Client: A tyrosine on a strand, with arginines around the surrounding surface, marks this site on the KH-like domain of the GTPase Der from Chloroflexus aggregans.

The target sequence is: KRIPTSELNNFLREVVVQQPPMAVKKGAHLRLYYAVQPQTEPPVFLFFANDSELVHWSYARYLENRLRERYGFQGTPIVIVFRSRE

The starting minibinder is: SLEEEKLKEQLGIVMDNAEVMLEFKLGKEDLLEEADYILNVLNELLEKFPKYADITEKLIEKVKKVKEKVEKGEDVKEDLKDIIKIIRKFKQ

Computed backbone of the complex, before any changes:
Amino acid sequence: KRIPTSELNNFLREVVVQQPPMAVKKGAHLRLYYAVQPQTEPPVFLFFANDSELVHWSYARYLENRLRERYGFQGTPIVIVFRSRE
Amino acid sequence: SLEEEKLKEQLGIVMDNAEVMLEFKLGKEDLLEEADYILNVLNELLEKFPKYADITEKLIEKVKKVKEKVEKGEDVKEDLKDIIKIIRKFKQ
């Protein structure tokens, strides 16, 4: 199953509002601009950020938990990748 | 300007999408879906920022070309690289 990009970005907006990332490093806050699911077997979710090094492991876990809650994937390994925008 | 900064941020999404289409082996239907998503983004930018129509319309034409090539089963790698190059140059 591939989640449409428009749906995934609505999801991203919702979960960021529910729990904004609070990791501050180098005087910057994490910003997540865009999400896409480019692969289904295994499911791969790619999140584009201002700086991927600002992503704390607990926030990554939060995003994974929300993905599983919304879309299932119970018992299925999913891959979540964060990339810095050039 | 604030308006230009907002445009650059949104064009970043177009560039991110093109990079994904280059890196991953998306099927025909998935490629068409991504192209449509980006066209919607670009059409909204054209409406909101008519001052920047020159670059926005240029990108729309190129994404439409990508869509046509995908429908024909043609390779779009160079077209996607061109889109990225245009956006990078504008953001400089």

Consultant: That tyrosine is the target's Y34, and it faces the binder's first two helices. Every structure and change in binding here is a prediction, with no measurement behind it. Each design is compared with the parent, meaning the best one so far.

Client: The first design has D to G at position 16 and E to K at position 33. In helix 1, D16 lies against target Y34 and F48 and forms a salt bridge with R85; in helix 2, E33 pairs with target R2.

Consultant: It underperforms badly in silico, and no reliable complex emerges. Glycine may loosen the helix and lysine may repel R2, but their effects cannot be separated.

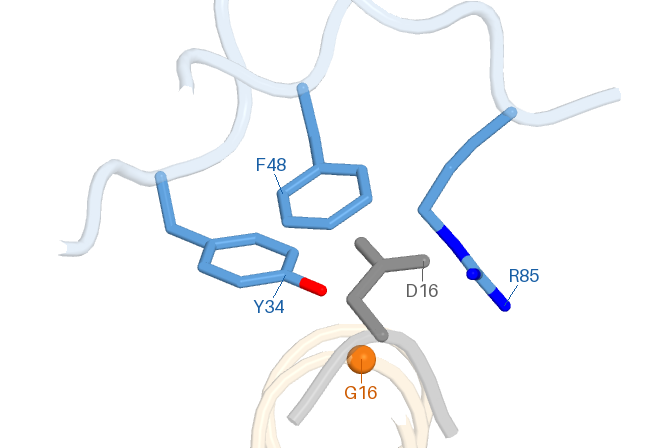
D to G at position 16, with the old residue gray, the new one orange, and target Y34, F48 and R85 blue. These views use one predicted model apiece and draw its polar contacts as dashes; some don't hold up in repeat predictions, and the text doesn't count them.

Client: What about D to Q at position 16 alone, replacing that partner of target R85?

Consultant: A weaker binder is expected. Glutamine still touches target Y34 and F48 but loses the salt bridge, suggesting that the charge matters.

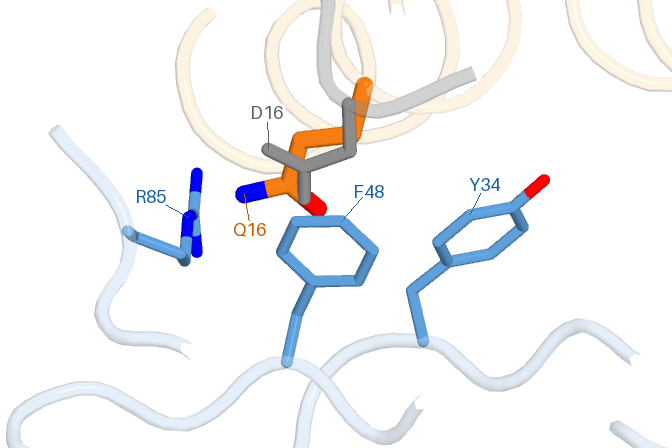
D to Q at position 16, beside target Y34, F48 and R85.

Client: And E to Y at position 23, where helix 1 pairs with target R83?

Consultant: That underperforms in silico. Tyrosine finds no steady partner, and a new contact between binder F24 and target L46 apparently cannot replace the salt bridge.

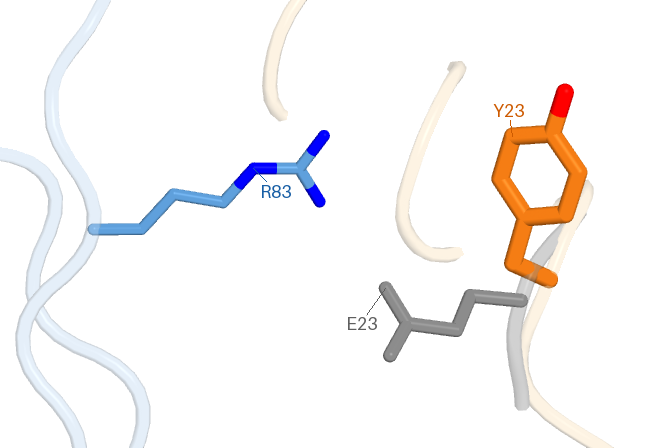
E to Y at position 23, beside target R83.

Client: Binder N17, in helix 1, touches target Y34 and hydrogen-bonds to it. How does N to H at position 17 fare?

Consultant: It is expected to be a much weaker binder. Its placement is uncertain; perhaps the ring is too bulky so near Y34.

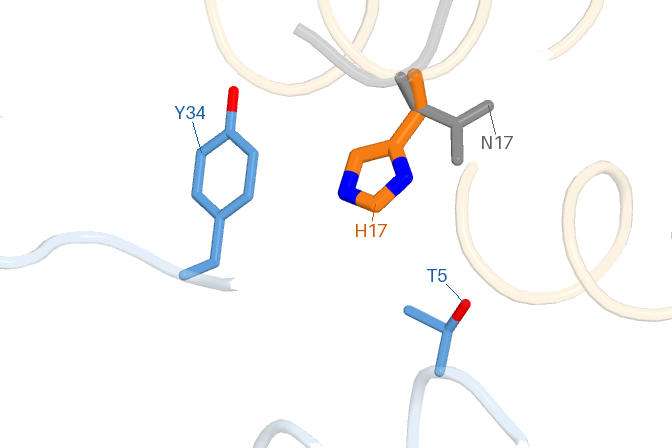
N to H at position 17, near target T5 and Y34.

Client: Next come E to Y at position 19 and E to D at position 33. E19, in helix 1, has no steady partner, while E33 pairs with target R2.

Consultant: This design outperforms the parent in silico, so both substitutions carry forward. Y19 makes no lasting contact, while D33 keeps R2, touches target P4 and hydrogen-bonds to the backbone of T5. The shorter acid may fit better, though this pair does not isolate it.

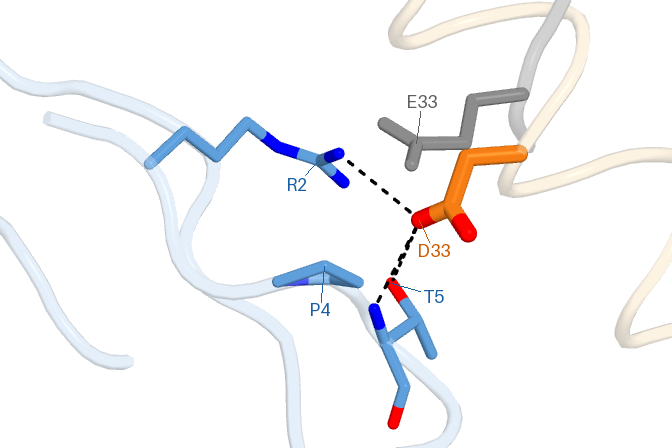
E to D at position 33, with target R2, P4 and T5.

Client: Take D to V at position 16 with E to D at position 23. The old acids pair with target R85 and R83, respectively.

Consultant: Far weaker binding is expected, with no dependable docking. Valine removes a charge and suits helices poorly, and aspartate may fall short of R83.

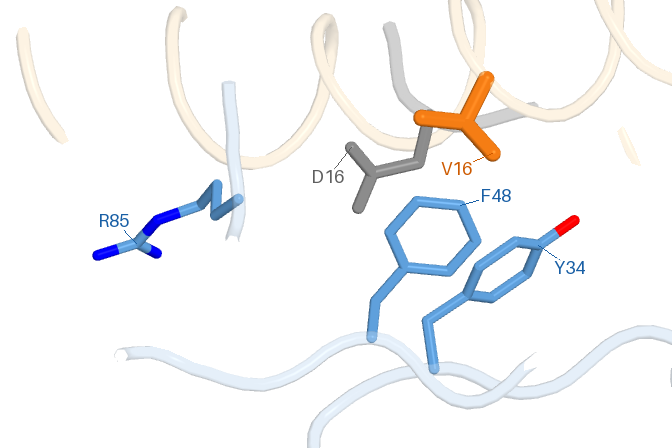
D to V at position 16, facing target Y34, F48 and R85.

Client: What of D to W at position 33 and E to Y at position 34? Both acids engage target R2 and T5, and binder E34 also hydrogen-bonds to target Y34.

Consultant: The pair underperforms heavily in silico. No convincing complex forms, plausibly because large neutral rings replace two of R2's charge partners.

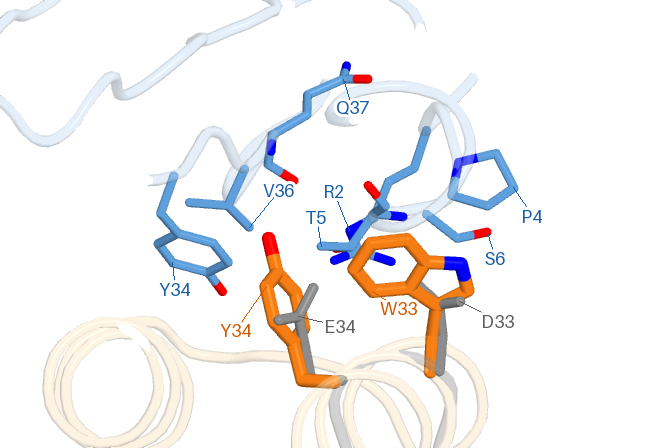
D to W at position 33 and E to Y at position 34, overlaid on the parent's pose near target R2, T5 and Y34.

Client: And Y to K at position 19, where the tyrosine has no steady contact?

Consultant: Predicted binding is about level, and the parent keeps Y19. Lysine forms a salt bridge with target E86, perhaps too exposed to water to add much.

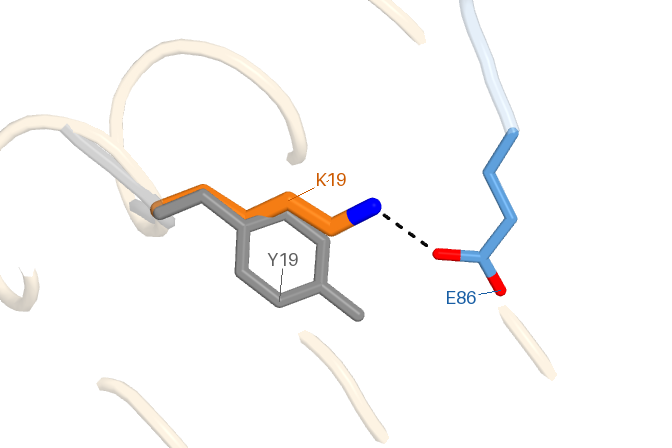
Y to K at position 19, beside target E86.

Client: Suppose we have D to A at position 16, trimming the side chain that meets target Y34, F48 and R85.

Consultant: It is expected to be a far weaker binder. Alanine still touches both rings, but the salt bridge goes, as does binder E9's contact with target Y33. Touching the rings seems insufficient.

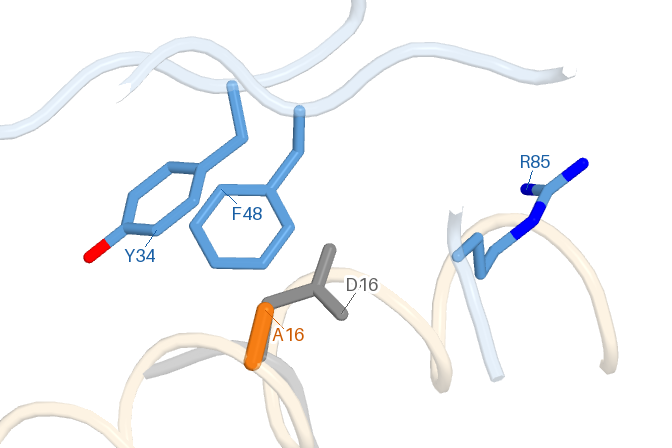
D to A at position 16, with target Y34, F48 and R85.

Client: How about D to P at position 16, against those same residues, plus Y to F at position 19, which lacks a partner?

Consultant: In silico it underperforms severely, without a trustworthy pose. Proline probably disrupts helix 1 besides removing the charge, although phenylalanine's share is unknown.

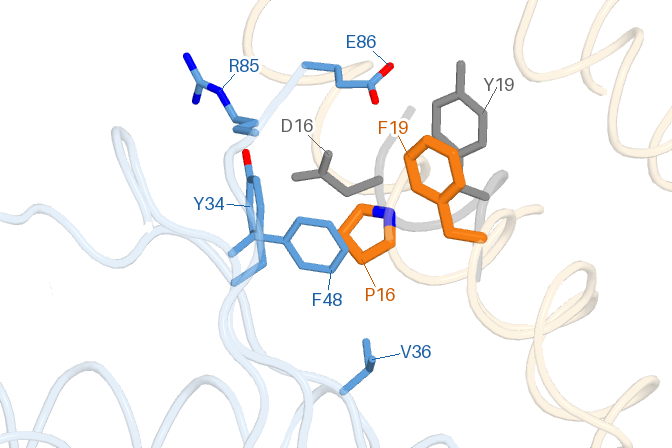
D to P at position 16 and Y to F at position 19, near target Y34, F48, R85 and E86.

Client: And D to W at position 16 alone, next to target Y34, F48 and R85?

Consultant: Expect a much weaker binder. No clear arrangement is predicted; tryptophan lacks the charge and may crowd the site.

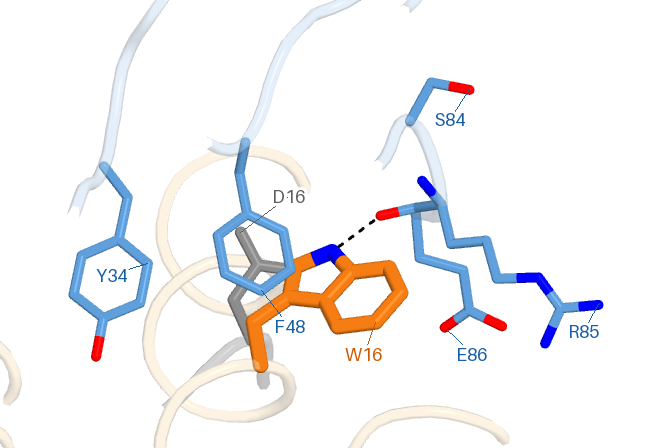
D to W at position 16, among target Y34, F48 and R85.

Client: Another design has E to R at position 23 and L to V at position 26. E23 pairs with target R83, and L26, in the binder's loop, rests on target P38.

Consultant: It underperforms by a wide margin in silico. Arginine puts a like charge beside R83, and valine loses P38. Binder Y19 picks up target F48 and R83, but binder D33 loses its bonds to R2 and T5, and N17 stops packing against target Y34. Repulsion and lost packing may both contribute.

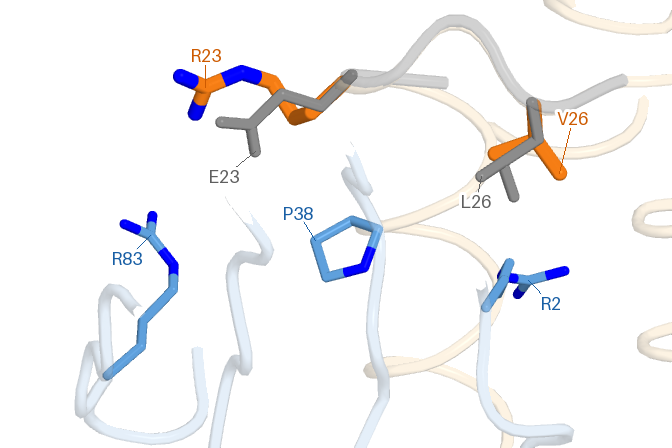
E to R at position 23 and L to V at position 26, with target R2, P38 and R83.

Client: Consider E to D at position 9 with F to L at position 24. In helix 1, E9 pairs with target R31, touches Y33 and has a backbone hydrogen bond with R85. The loop's F24 touches target P38.

Consultant: Much weaker binding is expected, and the binder cannot be placed reliably. Either smaller side chain might fail to reach its partners.

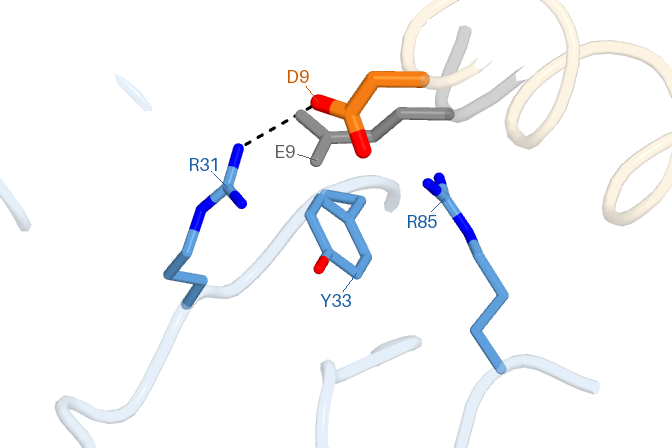
E to D at position 9, near target R31, Y33 and R85.

Client: What does E to Y at position 9 do alone, given those contacts?

Consultant: It underperforms sharply in silico. Tyrosine keeps target Y33 but loses the links to R31 and R85, so glutamate's polar interactions probably matter.

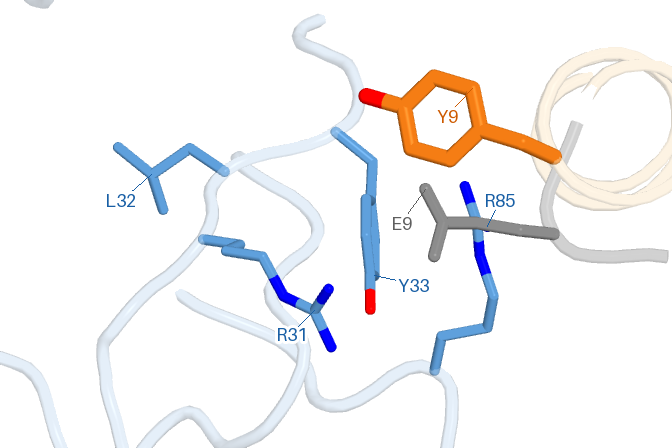
E to Y at position 9, beside target R31, Y33 and R85.

Client: And N to S at position 17, replacing the asparagine that hydrogen-bonds to target Y34?

Consultant: This is expected to be a much stronger binder, and it becomes the parent. Serine rests against Y34 without that hydrogen bond, so contacts alone don't explain the gain. A tight space would fit both this and the histidine result.

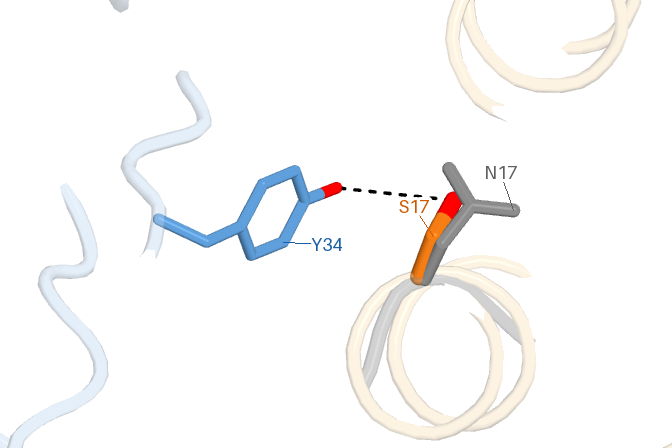
N to S at position 17, against target Y34.

Client: Now L to I at position 11 and D to S at position 30. L11, in helix 1, has no steady target contact; D30, in helix 2, forms a salt bridge with target R2.

Consultant: Together they outperform the parent in silico, and both are kept. S30 touches and hydrogen-bonds to R2, binder D33 gains packing against R2, and I11 stays out of contact. The arginine may settle better, but either substitution could be responsible.

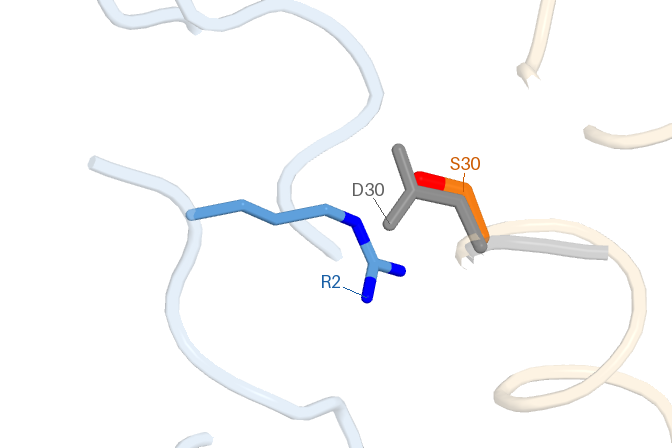
D to S at position 30, beside target R2.

Client: What about L to R at position 26, where leucine touches target P38?

Consultant: It performs about equally in silico, so L26 stays. Arginine keeps P38, and binder V20 gains target P38 and L46, perhaps offsetting contacts lost between helix 2 and target R2.

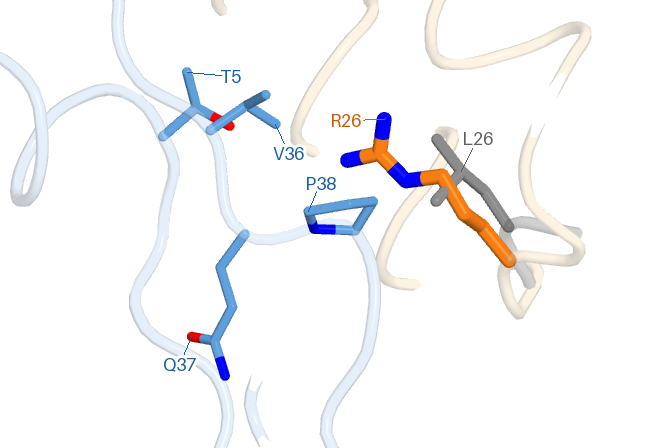
L to R at position 26, near target V36, Q37 and P38.

Client: Then I to V at position 13 with D to Y at position 16? Both old residues touch target Y34, and D16 also meets F48 and R85.

Consultant: The design is expected to be a weaker binder. Both new residues reach target Y33, but Y16 touches R85 without a salt bridge, and binder E9 loses its hydrogen bond there. Extra packing seemingly fails to compensate.

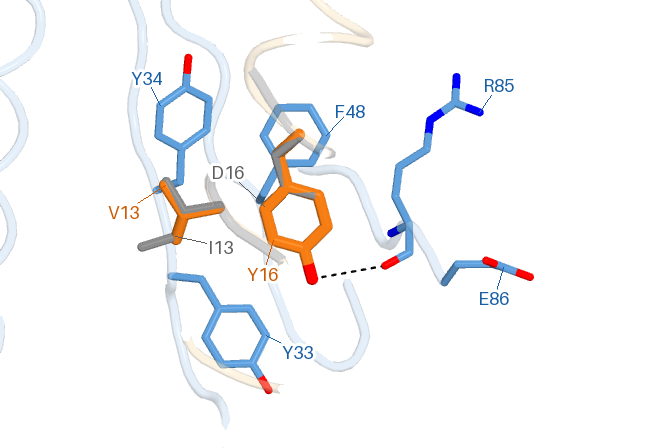
I to V at position 13 and D to Y at position 16, with target Y33, Y34, F48 and R85.

Client: And D to E at position 16 with F to G at position 24? D16 pairs with target R85, while F24 now covers target P38 and L46.

Consultant: It underperforms greatly in silico, with no credible pose. Glutamate may be too long, or losing the ring may be the main cost.

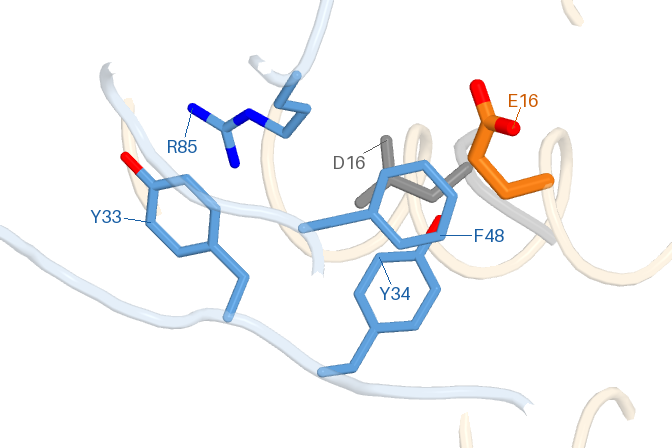
D to E at position 16, near target Y33, Y34, F48 and R85.

Client: Which design ranks highest overall?

Consultant: The one combining L to I at position 11, N to S at position 17, E to Y at position 19, D to S at position 30 and E to D at position 33. Its interface is confidently modelled, and it is expected to be a far stronger binder than the start.

Its sequence is: SLEEEKLKEQIGIVMDSAYVMLEFKLGKESLLDEADYILNVLNELLEKFPKYADITEKLIEKVKKVKEKVEKGEDVKEDLKDIIKIIRKFKQ

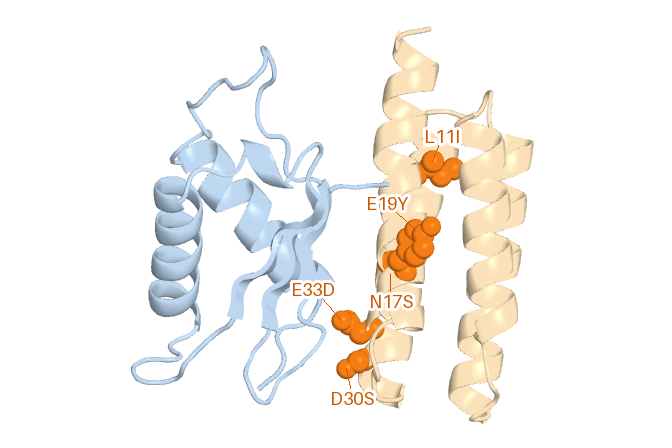
The whole final complex, with the target pale blue, the binder pale orange and side chains that differ from the start as orange spheres.

Client: So what does this target want from a binder?

Consultant: The predictions favor acids facing its arginines: binder E9, D16 and E23 opposite target R31, R85 and R83, and binder D33 and E34 around target R2, with S30 adding a hydrogen bond. They favor a small serine at position 17 against target Y34, which binder I13 and Y37 also touch. Nonpolar V20 and F24 cover the target's V36, F48, P38 and L46, while positions 19 and 26 tolerate some variety. They disfavor removing or reversing the charges at positions 9, 16 and 23, putting bulk at 17, and trading the acids at 33 and 34 together for aromatic rings.